Mutational analysis of a minibinder against a DUF3313 domain-containing protein

The target was a DUF3313 domain-containing protein from Pseudomonadota.

Target sequence: MNAPASGHTWAVASLGACATALLCAACSGPTTSPASGSLAAGQPPAAGPGATTGAAPAAALSGRTGQLVNPEASTMVFLYYDLAGIQPPIETWVEDDSRVKYAAPIDRAAKRAAVRSELEAGIPAVRGVGRLQLTMNANLSDYDPSYGEFTVGAFAPSSVFTFDALGQKVSLQFDNARSAQTWKVPAPEAQAIRDRIGYARNVQADATLQITGVRPGPGGGTITANVLEYELRNAQDSHVIGRVRVAP

Starting binder sequence: QVPYKVAKLAYDYFGQTLGQFKEKAKDLLQYMKDNGHSDKEIKEALEELLKRMGDDNKAFDDAVKSLIAEFS

A model of the two together, with the target as the first chain:
Amino acid sequence: MNAPASGHTWAVASLGACATALLCAACSGPTTSPASGSLAAGQPPAAGPGATTGAAPAAALSGRTGQLVNPEASTMVFLYYDLAGIQPPIETWVEDDSRVKYAAPIDRAAKRAAVRSELEAGIPAVRGVGRLQLTMNANLSDYDPSYGEFTVGAFAPSSVFTFDALGQKVSLQFDNARSAQTWKVPAPEAQAIRDRIGYARNVQADATLQITGVRPGPGGGTITANVLEYELRNAQDSHVIGRVRVAP
Amino acid sequence: QVPYKVAKLAYDYFGQTLGQFKEKAKDLLQYMKDNGHSDKEIKEALEELLKRMGDDNKAFDDAVKSLIAEFS
């Protein structure tokens, strides 16, 4: 519904109410924040030789080996509940479904059963998922010769992808956005890329993400992930223009 | 109401993943079916959506084309 995930306007919580005992938790820094520390028990090992890992990257969640490819918003809502360990409020969603809410009284029990069955199928569909493969429409900057790089706007630190379904808003944010947005390219290669795509400002980005955590909140919450790698394509014809492995 | 929903979806697809966009397009189709629109009217709405999207992203355009093909 709302077009931009509007990643630019995160409110500064300017009022770290000085009198709050919670300030002590904040003074411990981000490493003690429950939301930031929604990392699963069990840190994954450092990635293999072909992947770059920092000194303590956000860890993949233990025991999650499944993958979703371009999940729709309702699937992301179910994924949020599974990650958070919260039972999805199936009965609330059944009663809120228009097929139930507006059913004639004589039909309502049958409609509830049908809607419940459909919703309950969403629970196993996301069990054990730890990776996402997403296709995105991304802005590619002009080449910056001072830093030898392009910037991929989909992975900007302010980027947030909001999934709105079942009365919930589930946001996806990237832990390693600073690394992910930067595509280092030598100048001769960058010129060839620009020559090939002309003045196009958008590219298709096909990204593989590793889920690292979840932060519950009112009316939904946030899923966090590392961008592991992505492939960039000319948006008009899908011709591959680059592949990026993201440093943590 | 349908023309507005088509225009809004075409305007809003920037800043979305393909999965988000596909779900919103299917919601539009279901809305039209629930309100008694014919298959012909649904196909015409999808063709208008594709026209408004302006060939700016092949993956998203192809998703709409695939939906249109279901009504051929």

All structures and outcomes described here were predicted rather than measured, and real binding may differ.

1. Next to the starting design, which served as the first template, the G15V/K22R variant was predicted to bind far worse. Binder loop residue G15 had lightly touched target F161, and K22 in helix 2 had grazed target E72. The variant could not be placed reliably on the target, so its contacts offered no explanation, and neither mutation could be singled out.

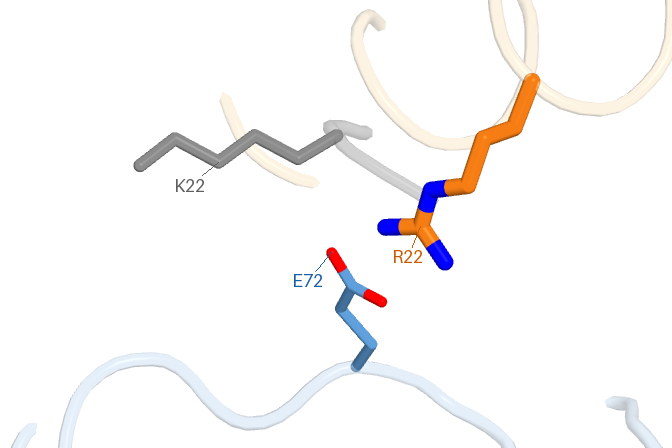
K22R near target E72, with the variant overlaid on the earlier pose, the old side chain in gray, the new one in orange and the target residue in blue. Only one of the repeated predictions is pictured each time, with dashes for its possible hydrogen bonds; only those that persist from model to model count as bonds in the text.

2. Our calculations indicated that D12N with Q16M favored complex formation. Binder position 12, in helix 1, made no stable contact in either form, and loop position 16 only brushed target T135, M136 and N137 before and after. The binder shifted, but these contacts did not account for the gain. This variant became the template.

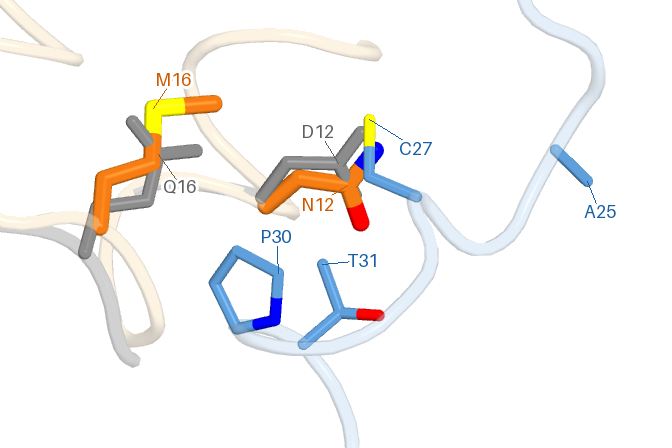
Q16M and D12N, with the old binder overlaid on the new pose and target A25, C27, P30 and T31 shown.

3. E23D with F60W was expected to weaken binding. In binder helix 2, E23 had hydrogen-bonded to the backbone of target A73 and S74 while lying near the negatively charged target E72. The shorter aspartate lost those bonds but kept the like-charge pairing, plausibly a poor exchange. In helix 4, W60 lay more fully against target T135, M136 and N137 than F60 had, and binder N57 switched its hydrogen bond from target N137 to N202. Either mutation could have been responsible, and neither was kept.

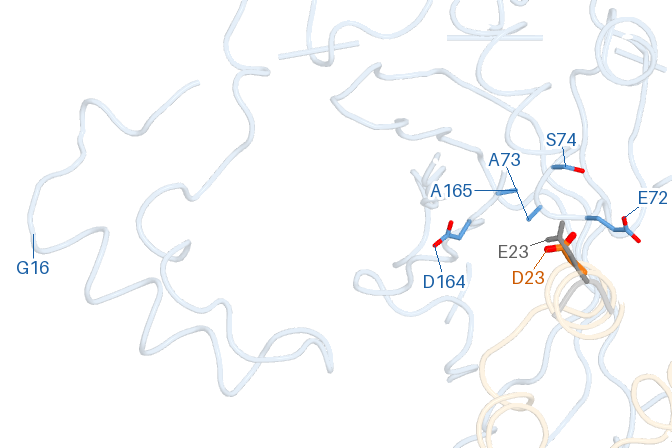
E23D with target E72, A73, S74 and D164 among the residues shown.

4. L18H with K33Y was evaluated for its effect on binding, and the prediction was strongly unfavorable. Both sites lay in binder helix 2. H18 kept the backbone hydrogen bond to target T135 and the contact with N70, but lost leucine's packing against T135. Y33 reached target P4, H8 and W10 and hydrogen-bonded to H8, where lysine had made no lasting contact. The shifted binder gained contacts at target M136 and N137, while its own F14 and E23 lost others. The added contacts apparently did not compensate for those disturbed, and the template was retained.

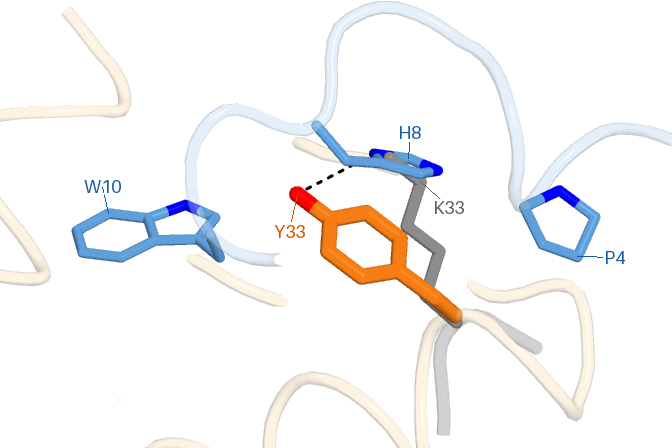
K33Y with target P4, H8 and W10.

5. Compared with the template, the D56E variant was predicted to bind about equally well. The backbone hydrogen bond of this binder loop residue moved from target N202 to Q236 as the pose shifted. An interaction made through the main chain probably depended little on side-chain length. The mutation was not adopted.

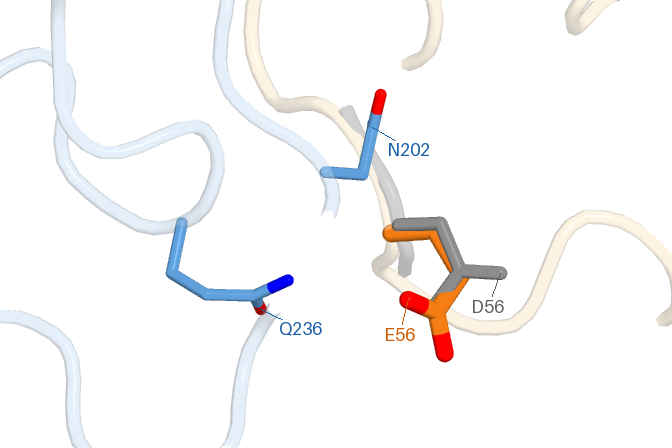
D56E with target N202 and Q236.

6. Our calculations indicated that L29V with A59H disfavored complex formation. Binder position 29, in helix 2, had no stable target contact either way. In helix 4, A59 had lightly touched target T135 and Q204, whereas H59 hydrogen-bonded to target S238. Binder N57 gained a hydrogen bond to target Q204, and binder K58 lost its packing against target D237. These exchanges did not clearly explain the decline, and the pair was set aside.

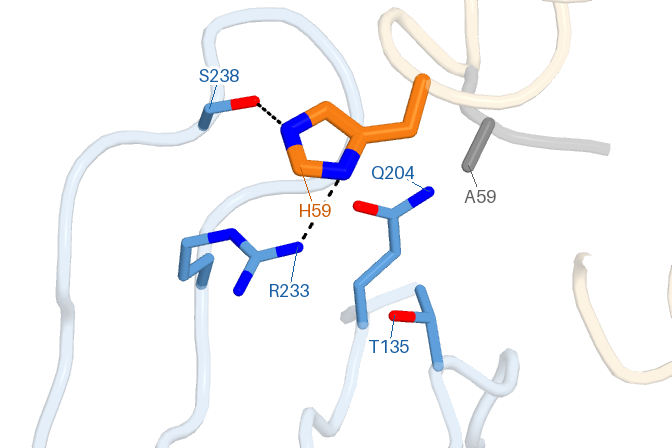
A59H with target T135, Q204, R233 and S238.

7. K8F with G15K was expected to weaken binding. Neither residue at binder position 8, in helix 1, engaged the target consistently, and K15 lost glycine's slight contact with target F161 as the binder moved. So small a change in contacts left the cause unclear, and the template stayed as it was.

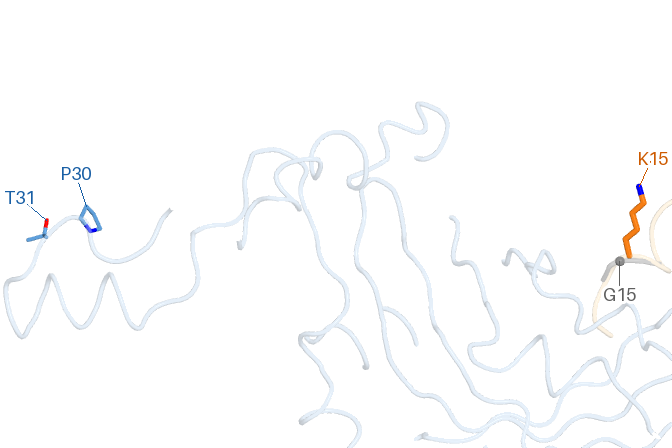
G15K with target P30 and T31.

8. F14P was evaluated for its effect on binding, and the prediction was neutral. Proline preserved the backbone hydrogen bond from this binder loop position to target N137 but gave up phenylalanine's packing against that residue. This suggested that the aromatic ring was dispensable, although F14 remained in the template.

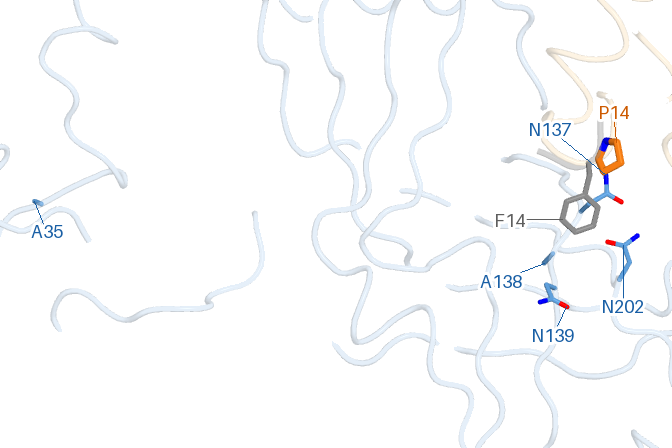
F14P with target A35, N137, A138, N139 and N202.

9. Relative to the template, the F14Y/T17R variant was predicted to bind far worse. In the binder loop, F14 had contacted target N137, and T17 had rested against target L134 and F161. No dependable pose emerged for the variant, which was dropped. A long, charged arginine might fit poorly against those hydrophobic residues, but T17R was not tested apart from F14Y.

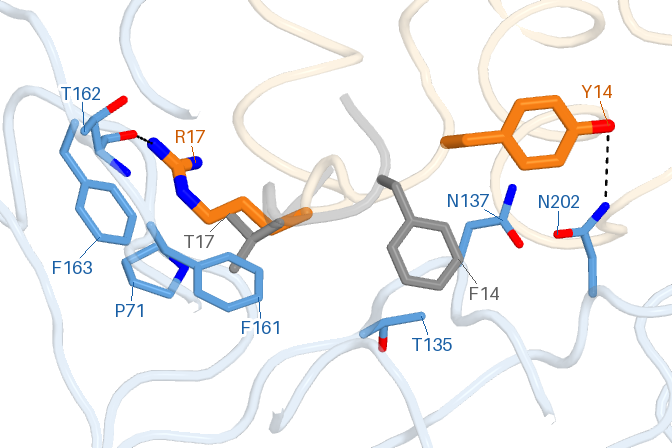
T17R and F14Y with target residues including T135, N137, F161 and F163.

10. Our calculations indicated that Y13N with E70H strongly disfavored complex formation. In binder helix 1, N13 formed a hydrogen bond to target N137, which tyrosine had only grazed. Binder position 70, in helix 4, made no consistent contact before or after. In the altered pose, binder Q20 gained packing against target F161, and binder E23 lost its packing against target E72. The contacts did not explain so large a decline, and both mutations were discarded.

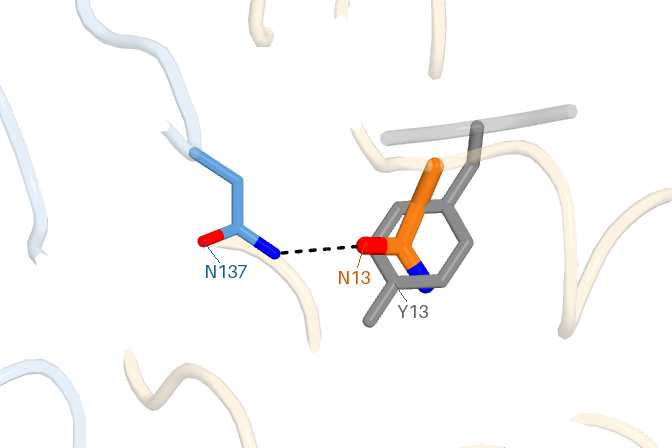
Y13N with target N137.

11. E23S was expected to strengthen binding greatly. Serine at this helix 2 position kept the contact with target A73 and the hydrogen bond to its backbone. It lost the bond to target S74 but no longer placed a negative charge beside target E72. As the pose adjusted, binder K22 and K26 settled against E72, and binder Q20 against target F161. Relief of charge repulsion was the likely reason, consistent with the lack of benefit in the variant carrying E23D, which shortened the side chain but kept the charge. This variant became the template.

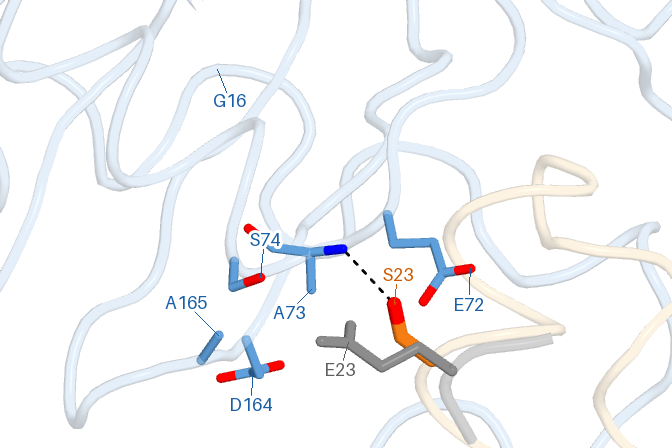
E23S with target E72, A73, S74 and D164 among the residues shown.

12. G15M with K58M was evaluated on the new template, and the predicted effect on binding was neutral. Binder G15 had brushed target W10 and F161, while M15 brushed only F161. In helix 4, M58 retained lysine's main-chain hydrogen bond with target A235, suggesting that the positive charge was not essential. The pair was not carried forward.

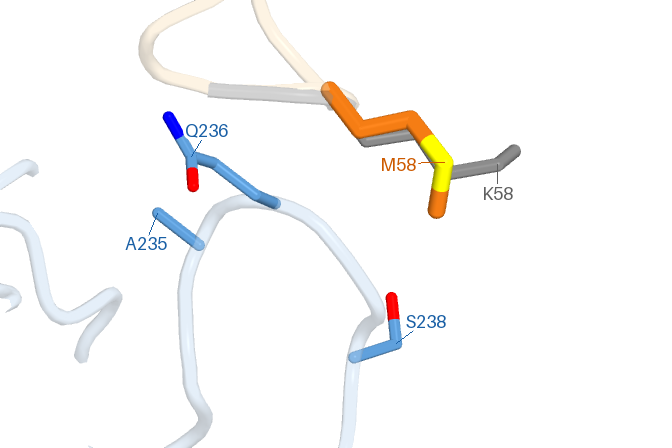
K58M with target A235, Q236 and S238.

13. Next to the template, the variant with G15M alone was predicted to bind about equally well. Methionine again made only slight contact with target F161, while binder Y13 gained a backbone hydrogen bond to target N137 and binder F60 gained packing against it. Position 15 therefore did not appear to require glycine, and the earlier declines with valine and lysine may have reflected those particular side chains or their partner mutations. The template was unchanged.

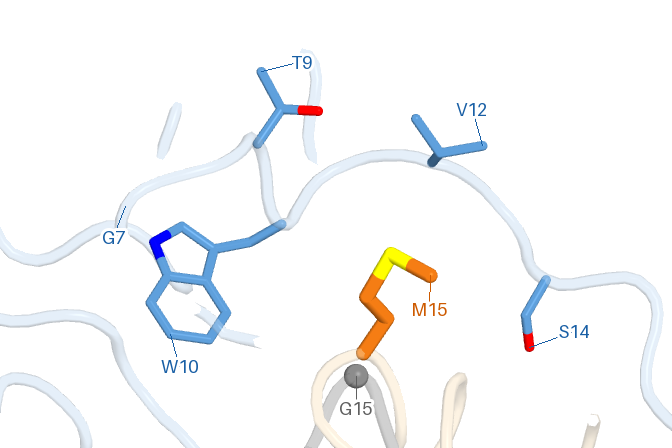
G15M with target G7, T9, W10, V12 and S14.

14. Our calculations indicated that A59I was neutral toward complex formation. Isoleucine in helix 4 pressed against target Q204, which alanine had scarcely reached. Binder F14 gained contacts with target N137 and A138, and binder N57 hydrogen-bonded to target Q204. However, binder N57 and F60 lost packing against target A235 and M136, respectively. The gains and losses may have cancelled, and A59 was retained.

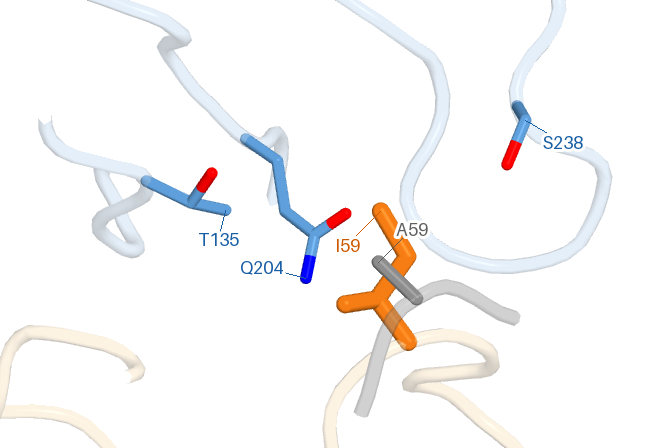
A59I with target T135, Q204 and S238.

15. K58G was expected to leave binding essentially unchanged. Glycine in helix 4 lost the main-chain hydrogen bond with target A235 and only skimmed that residue and Q204. Binder N57 gave up its hydrogen bond to target N137 and its packing on A235, but bonded through its backbone to Q204. Binder F14 traded packing against target N202 for a backbone bond to N137, and binder D56 came to rest against target Q236. The region seemed able to rearrange at little cost, and the mutation was not adopted.

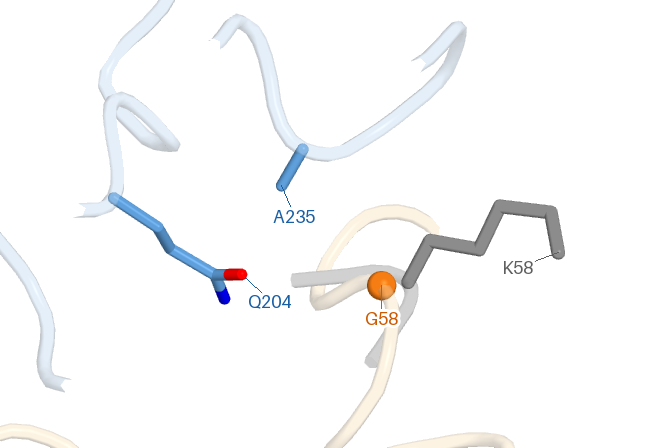
K58G with target Q204 and A235, the old binder overlaid on the new pose.

The best design overall was variant 11, which carried D12N, Q16M and E23S. It was predicted to bind far better than the starting design, and its interface was modelled with confidence.

Final binder sequence: QVPYKVAKLAYNYFGMTLGQFKSKAKDLLQYMKDNGHSDKEIKEALEELLKRMGDDNKAFDDAVKSLIAEFS

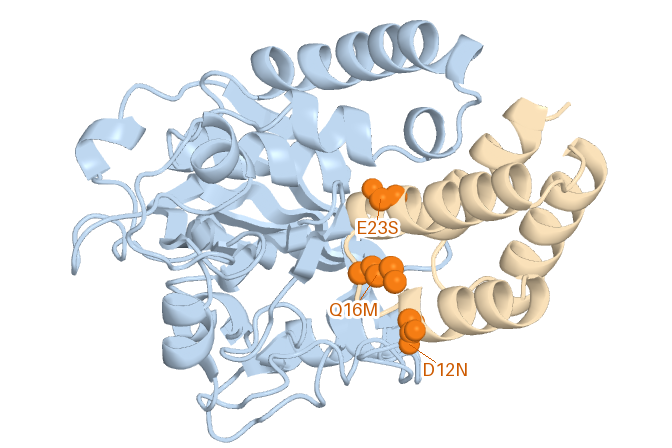
The whole final complex, with the target in pale blue, the binder in pale orange and side chains that differ from the start as orange spheres.

The predictions most clearly favored a small, uncharged polar residue at binder position 23, able to hydrogen-bond to the backbone of target A73 without repelling target E72. Around it, the best design met acidic target residues with lysines: K22 lay against E72, while K26 and K24 formed salt bridges with E72 and D164, respectively. Binder T17 and Q20 covered target F161, with Q20 also reaching F163 and the backbone of T162. Binder L18 lay against target N70 and T135 and paired with the T135 backbone. None of these supporting positions was mutated alone, so their side-chain preferences remained inferences.

Binder F14, N57, K58 and F60 completed the interface around target M136, N137, N202 and A235, with the polar N57 hydrogen-bonding to N137. Individual substitutions at binder positions 14, 15, 56, 58 and 59 were tolerated without predicted gain. The predictions favored keeping N12 and M16 together and avoiding an acidic residue at position 23. More tentatively, they argued against a large charged residue at 17, a polar replacement for L18, and substitutions that add peripheral contacts while disturbing the central ones.